# Questions at the interface of a bacterial nucleoside deaminase

The target is a nucleoside deaminase from bacteria.

Target sequence: MKRSTEFNNFFMEEALKQAQLALDENEIPVGAIIVNRITNKVIAKAHNIVEKTKNPILHAEIVAINQSCQILSSKNLSDCDMYVTLEPCVIVKAVKLCYSKECTNGVIQFL

Starting binder sequence: LPAYLYLYDKNGNFLGKVNARGLFGLKIKEQSSSTRRAYRRILIRYAIQQLQRRGIDISSDPDEYSYEIRFEN

In silico complex, binder last:
Amino acid sequence: MKRSTEFNNFFMEEALKQAQLALDENEIPVGAIIVNRITNKVIAKAHNIVEKTKNPILHAEIVAINQSCQILSSKNLSDCDMYVTLEPCVIVKAVKLCYSKECTNGVIQFL
Amino acid sequence: LPAYLYLYDKNGNFLGKVNARGLFGLKIKEQSSSTRRAYRRILIRYAIQQLQRRGIDISSDPDEYSYEIRFEN
């Protein structure tokens, strides 16, 4: 089932708000949102916290995945989509080892 | 490819060049107008912060600027 353009725009704007928060905290402005594909409810919102934590892997995508797994009490994100303000296929190579996914213009569909 | 953001004032005067590596992964032309507008403001704000850290005395108001992106080695 395809998500409507209005939902896609809303979720990308929420990810951009997270990128704005990263700027406010002197981080590189990357934001990410994870949503349930069926219900369209936001599960997690995150932004880059590398400098704040002194941890080079805590990019927005990783933080969002961690939070979602904790909230869902599951490693399985197959009914979720992630919206990210950076092209995720270039950056999230380690996530490839853990999840089947499709990536289109900042949207990652976990399978 | 390395990407750079070139920042200009309202009169078209060049203010500075900022490394924007990793910030241009989205196909921005395929995003909604509101998303493109929000993205533009984030990029300009980032450029302002980087230039101010270098001691360049410019306004923090992103609406006073325009930018251009160049991919160069």

Both the structures and the effects described here are computed, not measured, and real binding may turn out differently.

## The binder's helix, from A38 to R53

Hey, A38→M, in the binder's helix: good idea or bad idea for binding?

Prediction: Good idea; affinity is expected to rise. In the starting design, the binder's A38 only grazes the target's L16. M38 reaches further and rests against both L16 and E13 of the target. Elsewhere, the binder's T35 gives up its contact with L16. The likely reason for the gain is size: a longer nonpolar side chain covers more of L16 than alanine can. This candidate becomes the best design so far.

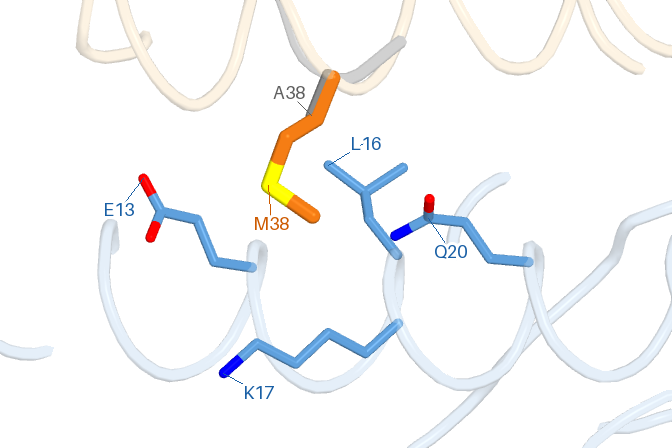
A38→M up close, with the old side chain in gray, the new one in orange, and the target's E13, L16, K17 and Q20 in blue. Only one of the repeated predictions is pictured each time, with dashes for its possible hydrogen bonds; some don't hold up in repeat predictions, and the text doesn't count them.

If we introduced I42→E, one turn further along the same helix, should we expect the binder to improve?

Prediction: No, expect a steep decline. The binder's I42 sits against L16, Q20 and P29 of the target, a mostly nonpolar setting. With E42, the model no longer places the binder reliably, so there are no new contacts to interpret. A fair inference is that a charged side chain is poorly suited to a spot lined by leucine and proline. The best design so far keeps I42.

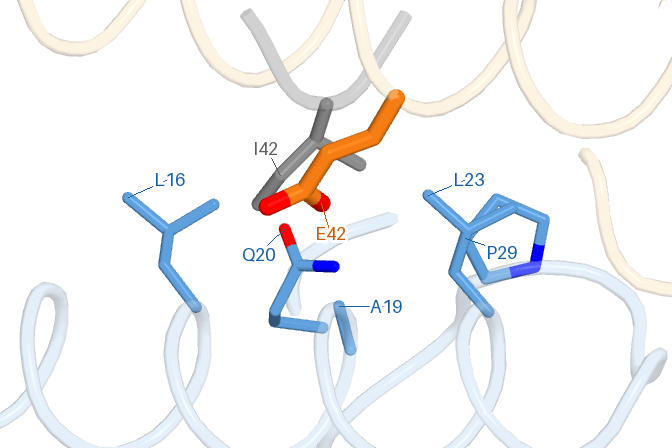
I42→E up close, with the target's L16, A19, Q20, L23 and P29.

Might the Q49→F variant, near the far end of the helix, be expected to bind the target more poorly?

Prediction: Yes, much poorer binding is expected. The binder's Q49 makes only light contact with the target's L23, while F49 lies against N26 instead. Some contacts even appear elsewhere: the binder's Q31 hydrogen-bonds to N105, and T35 touches L16. In exchange, the binder's R53 loses its hydrogen bond to N26. One possible reason is that a large aromatic ring is a poor partner for polar N26, though the contacts alone don't account for so large a drop. Q49 stays.

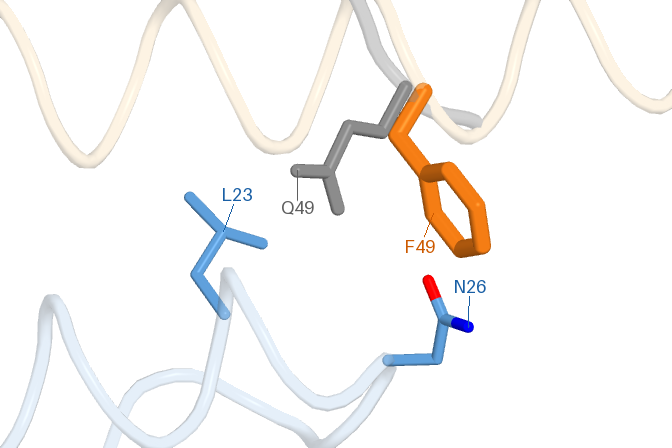
Q49→F up close, with the target's L23 and N26.

If you can, please tell me: with the R45→Y/R53→E variant, does the binder become less sticky toward the target?

Prediction: Yes, far less sticky. In the best design so far, the binder's R45 lies along L23 and forms a salt bridge with D24, while R53 hydrogen-bonds to N26. The altered candidate has no dependable placement on the target, so its contacts can't be read. Losing the positive charge opposite D24 probably hurts, but the two substitutions came together and the blame can't be divided between them. Both arginines remain.

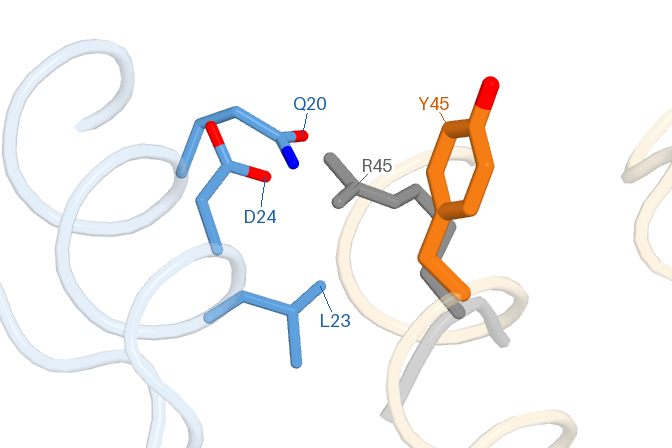
R45→Y up close, with the target's Q20, L23 and D24.

Hey, T35→V, near the start of the helix: good idea or bad idea for binding?

Prediction: Good idea; affinity is expected to rise. The binder's T35 hydrogen-bonds to the target's E13 through both its backbone and its side chain. V35 gives those bonds up and settles against M12 and L16. Nearby, the binder's S32 and S34 each gain a hydrogen bond to N9. The inference is that a nonpolar side chain suits the neighborhood of M12 and L16 better than a polar one. With V35 added to M38, this candidate is the best design so far.

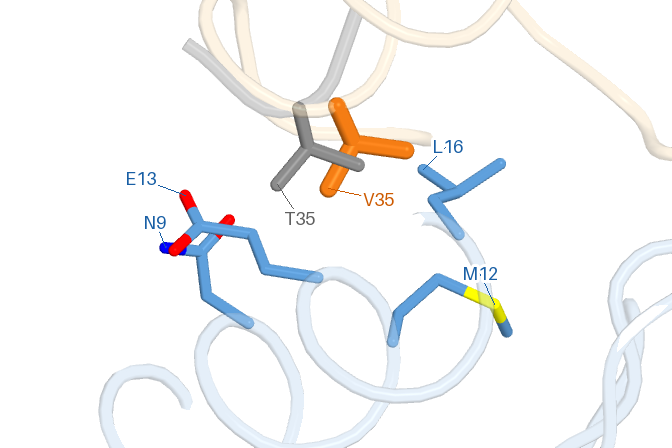
T35→V up close, with the target's N9, M12, E13 and L16.

If we introduced R53→L, toward the end of the helix, should we expect the binder to improve?

Prediction: No, expect no meaningful change. The binder's R53 hydrogen-bonds to N26 of the target, and L53 has no lasting contact to replace that bond. Since the predicted binding holds anyway, this bond probably contributes little on its own. The best design so far still carries R53.

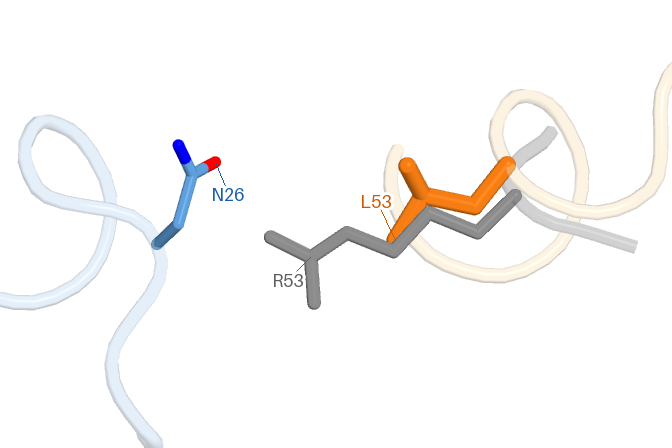
R53→L up close, with the target's N26.

## The binder's loop and the helix beside it

Might the L26→G variant, in the loop before the helix, be expected to bind the target more poorly?

Prediction: Yes, poorer binding is expected. The binder's L26 nestles against T85 and L86 of the target. G26 has no side chain to do the same and keeps no stable contact, and the neighboring K27 loses the hydrogen bond its backbone makes to N105. The probable cause is the missing nonpolar bulk. L26 is retained.

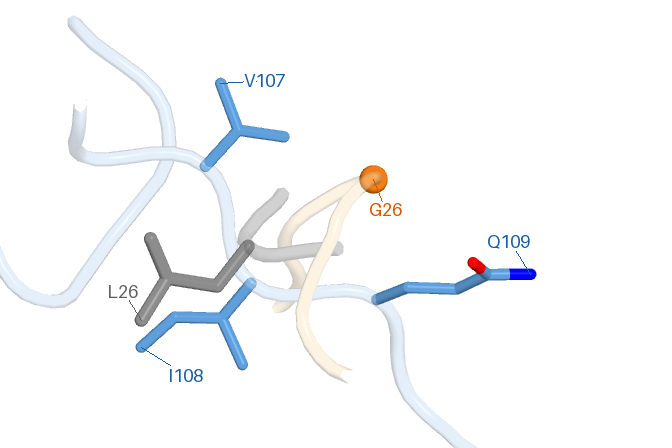
L26→G up close, with the old binder laid onto the new pose and the target's V107, I108 and Q109 drawn.

If you can, please tell me: with the R45→V/R53→H variant, does the binder become less sticky toward the target?

Prediction: Yes, far less sticky. V45 still touches the target's L23, as R45 did, but the salt bridge with D24 is gone. H53 finds no stable partner, so the bond from R53 to N26 is lost too. R53→L lost that same bond with little predicted effect, which points suspicion at position 45. That remains an inference, because neither of these two substitutions was tried alone. R45 and R53 both stay.

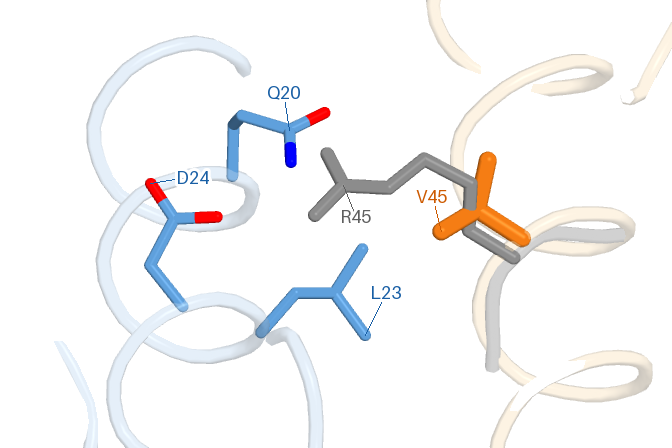
R45→V up close, with the target's Q20, L23 and D24.

Hey, G25→R/E30→L, both in the binder's loop: good idea or bad idea for binding?

Prediction: Neither, really; binding is expected to hold steady. The binder's G25 only brushes E87 of the target, and R25 does no more. E30 has an equally light touch on N105, and so does L30. With the contacts this faint before and after, a flat result is unsurprising. The best design so far is unchanged.

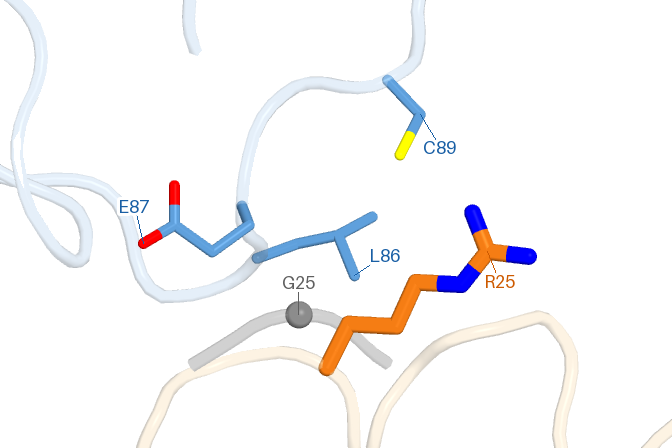
G25→R up close, with the target's L86, E87 and C89.

If we introduced K27→R, in the same loop, should we expect the binder to improve?

Prediction: No, expect no meaningful change. The binder's K27 rests against the target's N105 and also hydrogen-bonds to it through its backbone. R27 does both of these things as well. Lysine and arginine are both long and positively charged, which probably explains why the swap matters so little. K27 remains in place.

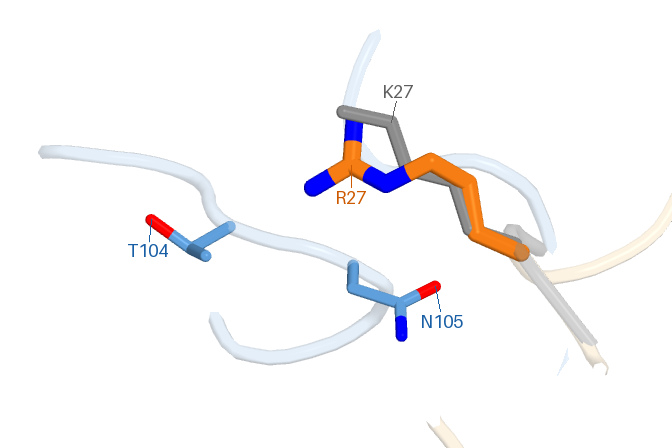
K27→R up close, with the target's T104 and N105.

Might the V35→Y/R53→Y variant, with both changes in the helix, be expected to bind the target more poorly?

Prediction: Yes, poorer binding is expected. Y35 still touches M12 and L16 of the target, just as V35 does. However, the binder's S32 and S34 lose their hydrogen bonds to N9, and Y53 has no stable contact where R53 bonded to N26. The bulkier ring at position 35 may disturb its neighbors, but with two substitutions made at once this can't be settled. V35 and R53 are kept.

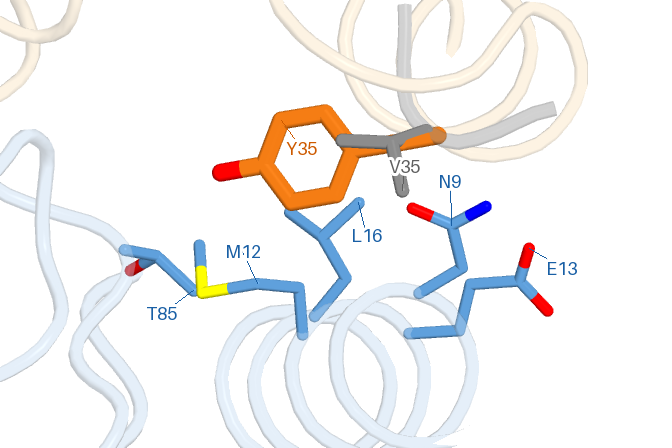
V35→Y up close, with the target's N9, M12, E13, L16 and T85.

## The loop facing N105 and its neighbors

If you can, please tell me: with the G22→W variant, does the binder become less sticky toward the target?

Prediction: No, it is expected to be equally sticky. The binder's G22 has only a faint contact with L86, whereas W22 spreads over I28, P29 and L86 of the target. The binder's Y39 also gains contact with T85 and a side-chain hydrogen bond to that residue's backbone. Against this, the binder's L23 loses its hold on I28 and P29, and K27 no longer rests against N105. The new contacts seem to replace old ones rather than add to them. G22 stays in the best design so far.

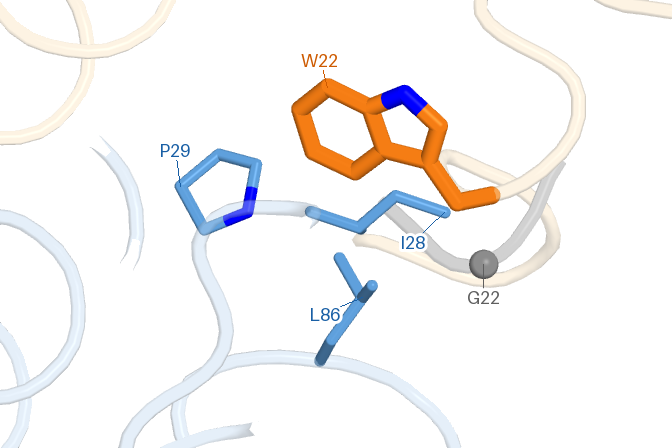
G22→W up close, with the target's I28, P29 and L86.

Hey, Q31→H, just before the helix: good idea or bad idea for binding?

Prediction: Neither, really; binding is expected to stay level. The side chain of the binder's Q31 hydrogen-bonds to the backbone of N105. H31 bonds to the side chain of N105 instead, and touches both M12 and N105. Meanwhile, the binder's S32 and S34 lose their hydrogen bonds to N9. Gains and losses plausibly cancel. Q31 is kept.

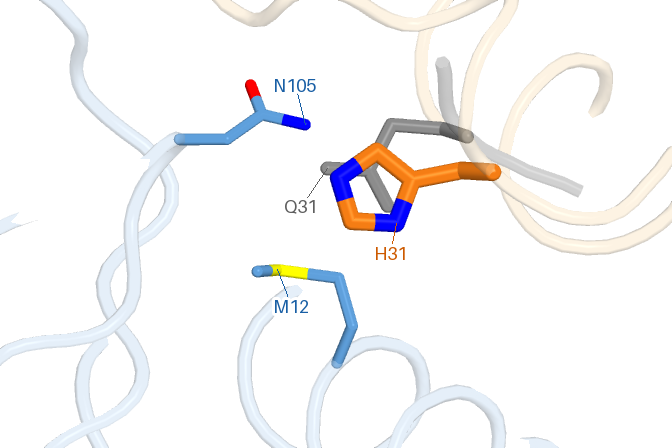
Q31→H up close, with the target's M12 and N105.

If we introduced G25→H/Y39→D, one change in the loop and one in the helix, should we expect the binder to improve?

Prediction: No, expect a decline. H25 gains contact with the target's T85 and L86, where G25 had only grazed E87. D39 keeps a slight touch on L16 but loses the one Y39 had on T85. The binder's L26 also comes away from T85, and K27 loses its backbone hydrogen bond to N105. A charged aspartate is probably a weak partner for L16, though the pairing leaves each substitution's share unknown. G25 and Y39 both stay.

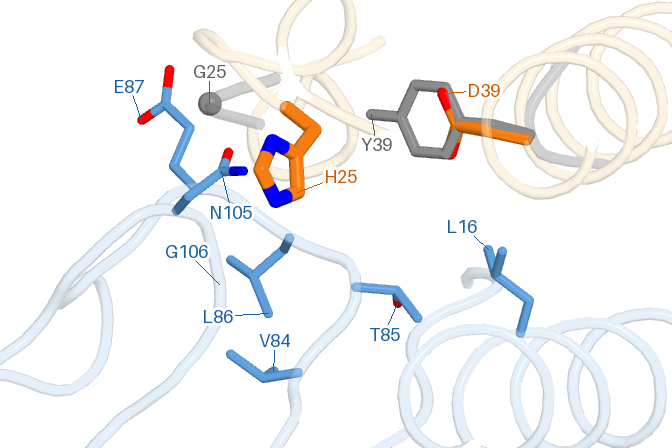
G25→H/Y39→D up close, with the target's L16, V84, T85, L86, E87, N105 and G106.

Might the Q31→Y/R53→K variant, changed in the loop and near the helix's end, be expected to bind the target more poorly?

Prediction: No; it is expected to bind better. Y31 lies against N8, N9 and M12 of the target, and its side chain keeps the hydrogen bond to the backbone of N105. K53 only skims N26, so the bond R53 made there is lost. The binder's L26 gains contact with M12, and E30 gains a hydrogen bond to N105. S32 now bonds to N9 through its backbone instead of its side chain, while S34 loses its bond to N9. The broad aromatic ring at position 31 is a plausible source of the gain, but it was not tested without K53. Both substitutions carry forward in the new best design so far.

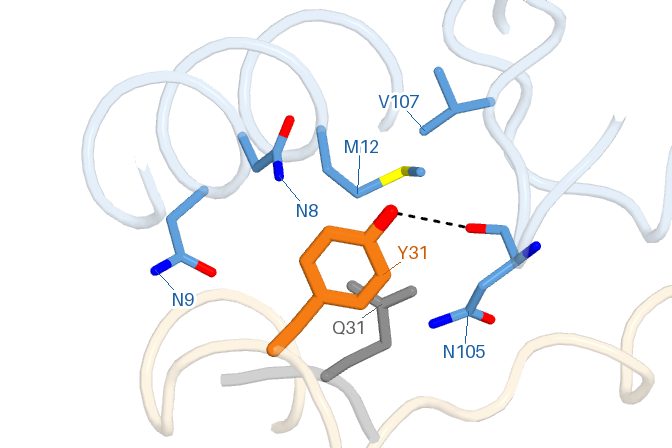
Q31→Y up close, with the target's N8, N9, M12, N105 and V107.

## The helix face and the loop's edge

If you can, please tell me: with the I42→M variant, does the binder become less sticky toward the target?

Prediction: No, about equally sticky by this estimate. The binder's I42 touches L16, Q20 and P29 of the target, while M42 touches A19 and P29. The binder's L26 also picks up a contact with E87. Both side chains are nonpolar and of similar size, which fits the level result. I42 remains.

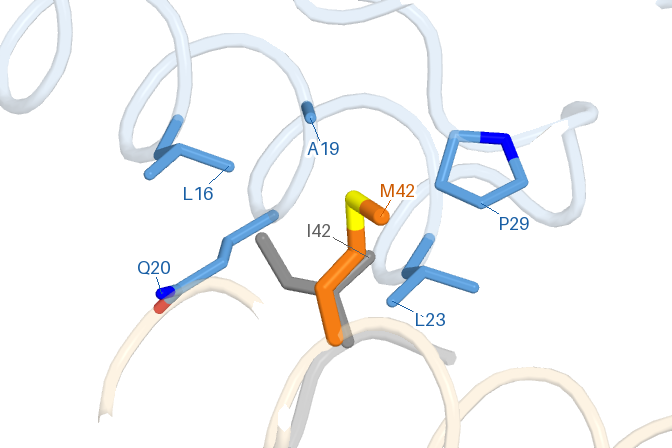
I42→M up close, with the target's L16, A19, Q20, L23 and P29.

Hey, S34→R, at the start of the helix: good idea or bad idea for binding?

Prediction: Neither, really; binding is expected to hold steady. The binder's S34 hydrogen-bonds to E13 of the target. R34 lies against E13 and forms a salt bridge with it, a natural match of opposite charges, and the binder's K53 gains a hydrogen bond to N26. The contacts look richer, yet they don't explain why no gain is predicted. S34 is kept.

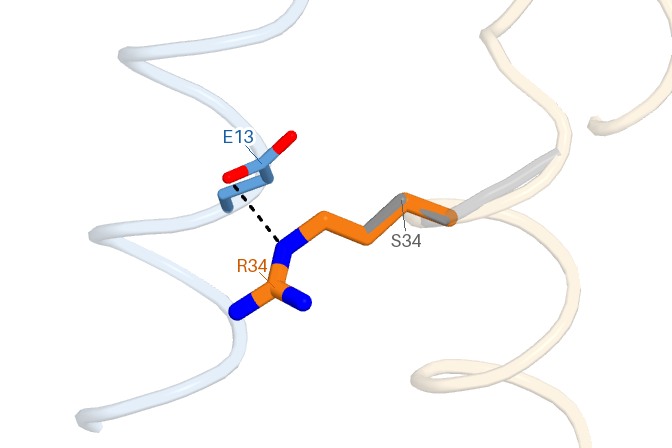
S34→R up close, with the target's E13.

If we introduced S32→Y/K53→N, in the loop and near the helix's end, should we expect the binder to improve?

Prediction: No, expect a decline. Y32 still touches the target's N9, keeps the backbone hydrogen bond to it, and adds contact with T5. N53 loses even the light touch K53 had on N26. Around them, the binder's R21 leaves I28, S34 loses its hydrogen bond to E13, and V35 leaves M12. The larger ring may crowd its surroundings, but the two substitutions can't be separated. S32 and K53 stay.

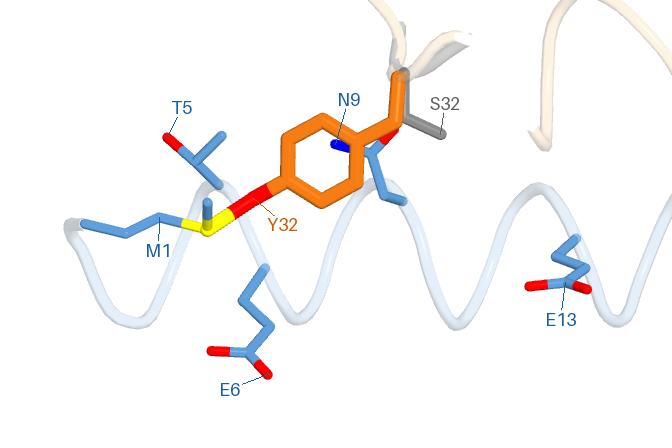
S32→Y up close, with the target's M1, T5, E6, N9 and E13.

## The finished complex

Which candidate comes out on top overall? It is the one carrying Q31→Y, T35→V, A38→M and R53→K, predicted to bind far better than the starting design.

Final binder sequence: LPAYLYLYDKNGNFLGKVNARGLFGLKIKEYSSSVRRMYRRILIRYAIQQLQKRGIDISSDPDEYSYEIRFEN

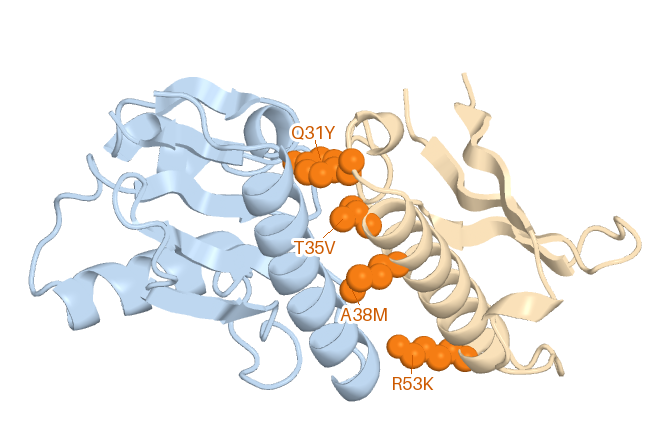
The whole final complex, with the target in pale blue, the binder in pale orange, and the side chains that differ from the start as orange spheres.

## What this target wants from a binder

Which positions carry the interface? In the predictions, a nonpolar stripe on the binder's helix does much of the work. Position 35 favors valine over threonine beside M12 and L16, and position 38 favors methionine over alanine beside L16. Position 42 accepts isoleucine or methionine near P29, but glutamate there is heavily disfavored.

Where does charge belong? Arginine at position 45 pairs with D24 of the target, and both candidates lacking it fare far worse, though each also changed position 53. Position 53 itself looks tolerant: leucine alone makes no real difference, and lysine is part of the final design. At position 34, serine and arginine do equally well opposite E13.

What should the loop offer? Position 26 needs a nonpolar side chain such as leucine, since glycine weakens the predicted binding. Position 27 takes lysine or arginine beside N105. At position 31, histidine merely matches glutamine, while tyrosine belongs to an improved pair and reaches N8, N9 and M12.

What is best avoided? The predictions speak against phenylalanine at position 49, and more tentatively against tyrosine at 32 or 35 and aspartate at 39, which were only tried alongside other changes. They also suggest that extra contacts are not enough: tryptophan at position 22 gains several, displaces others, and ends up level.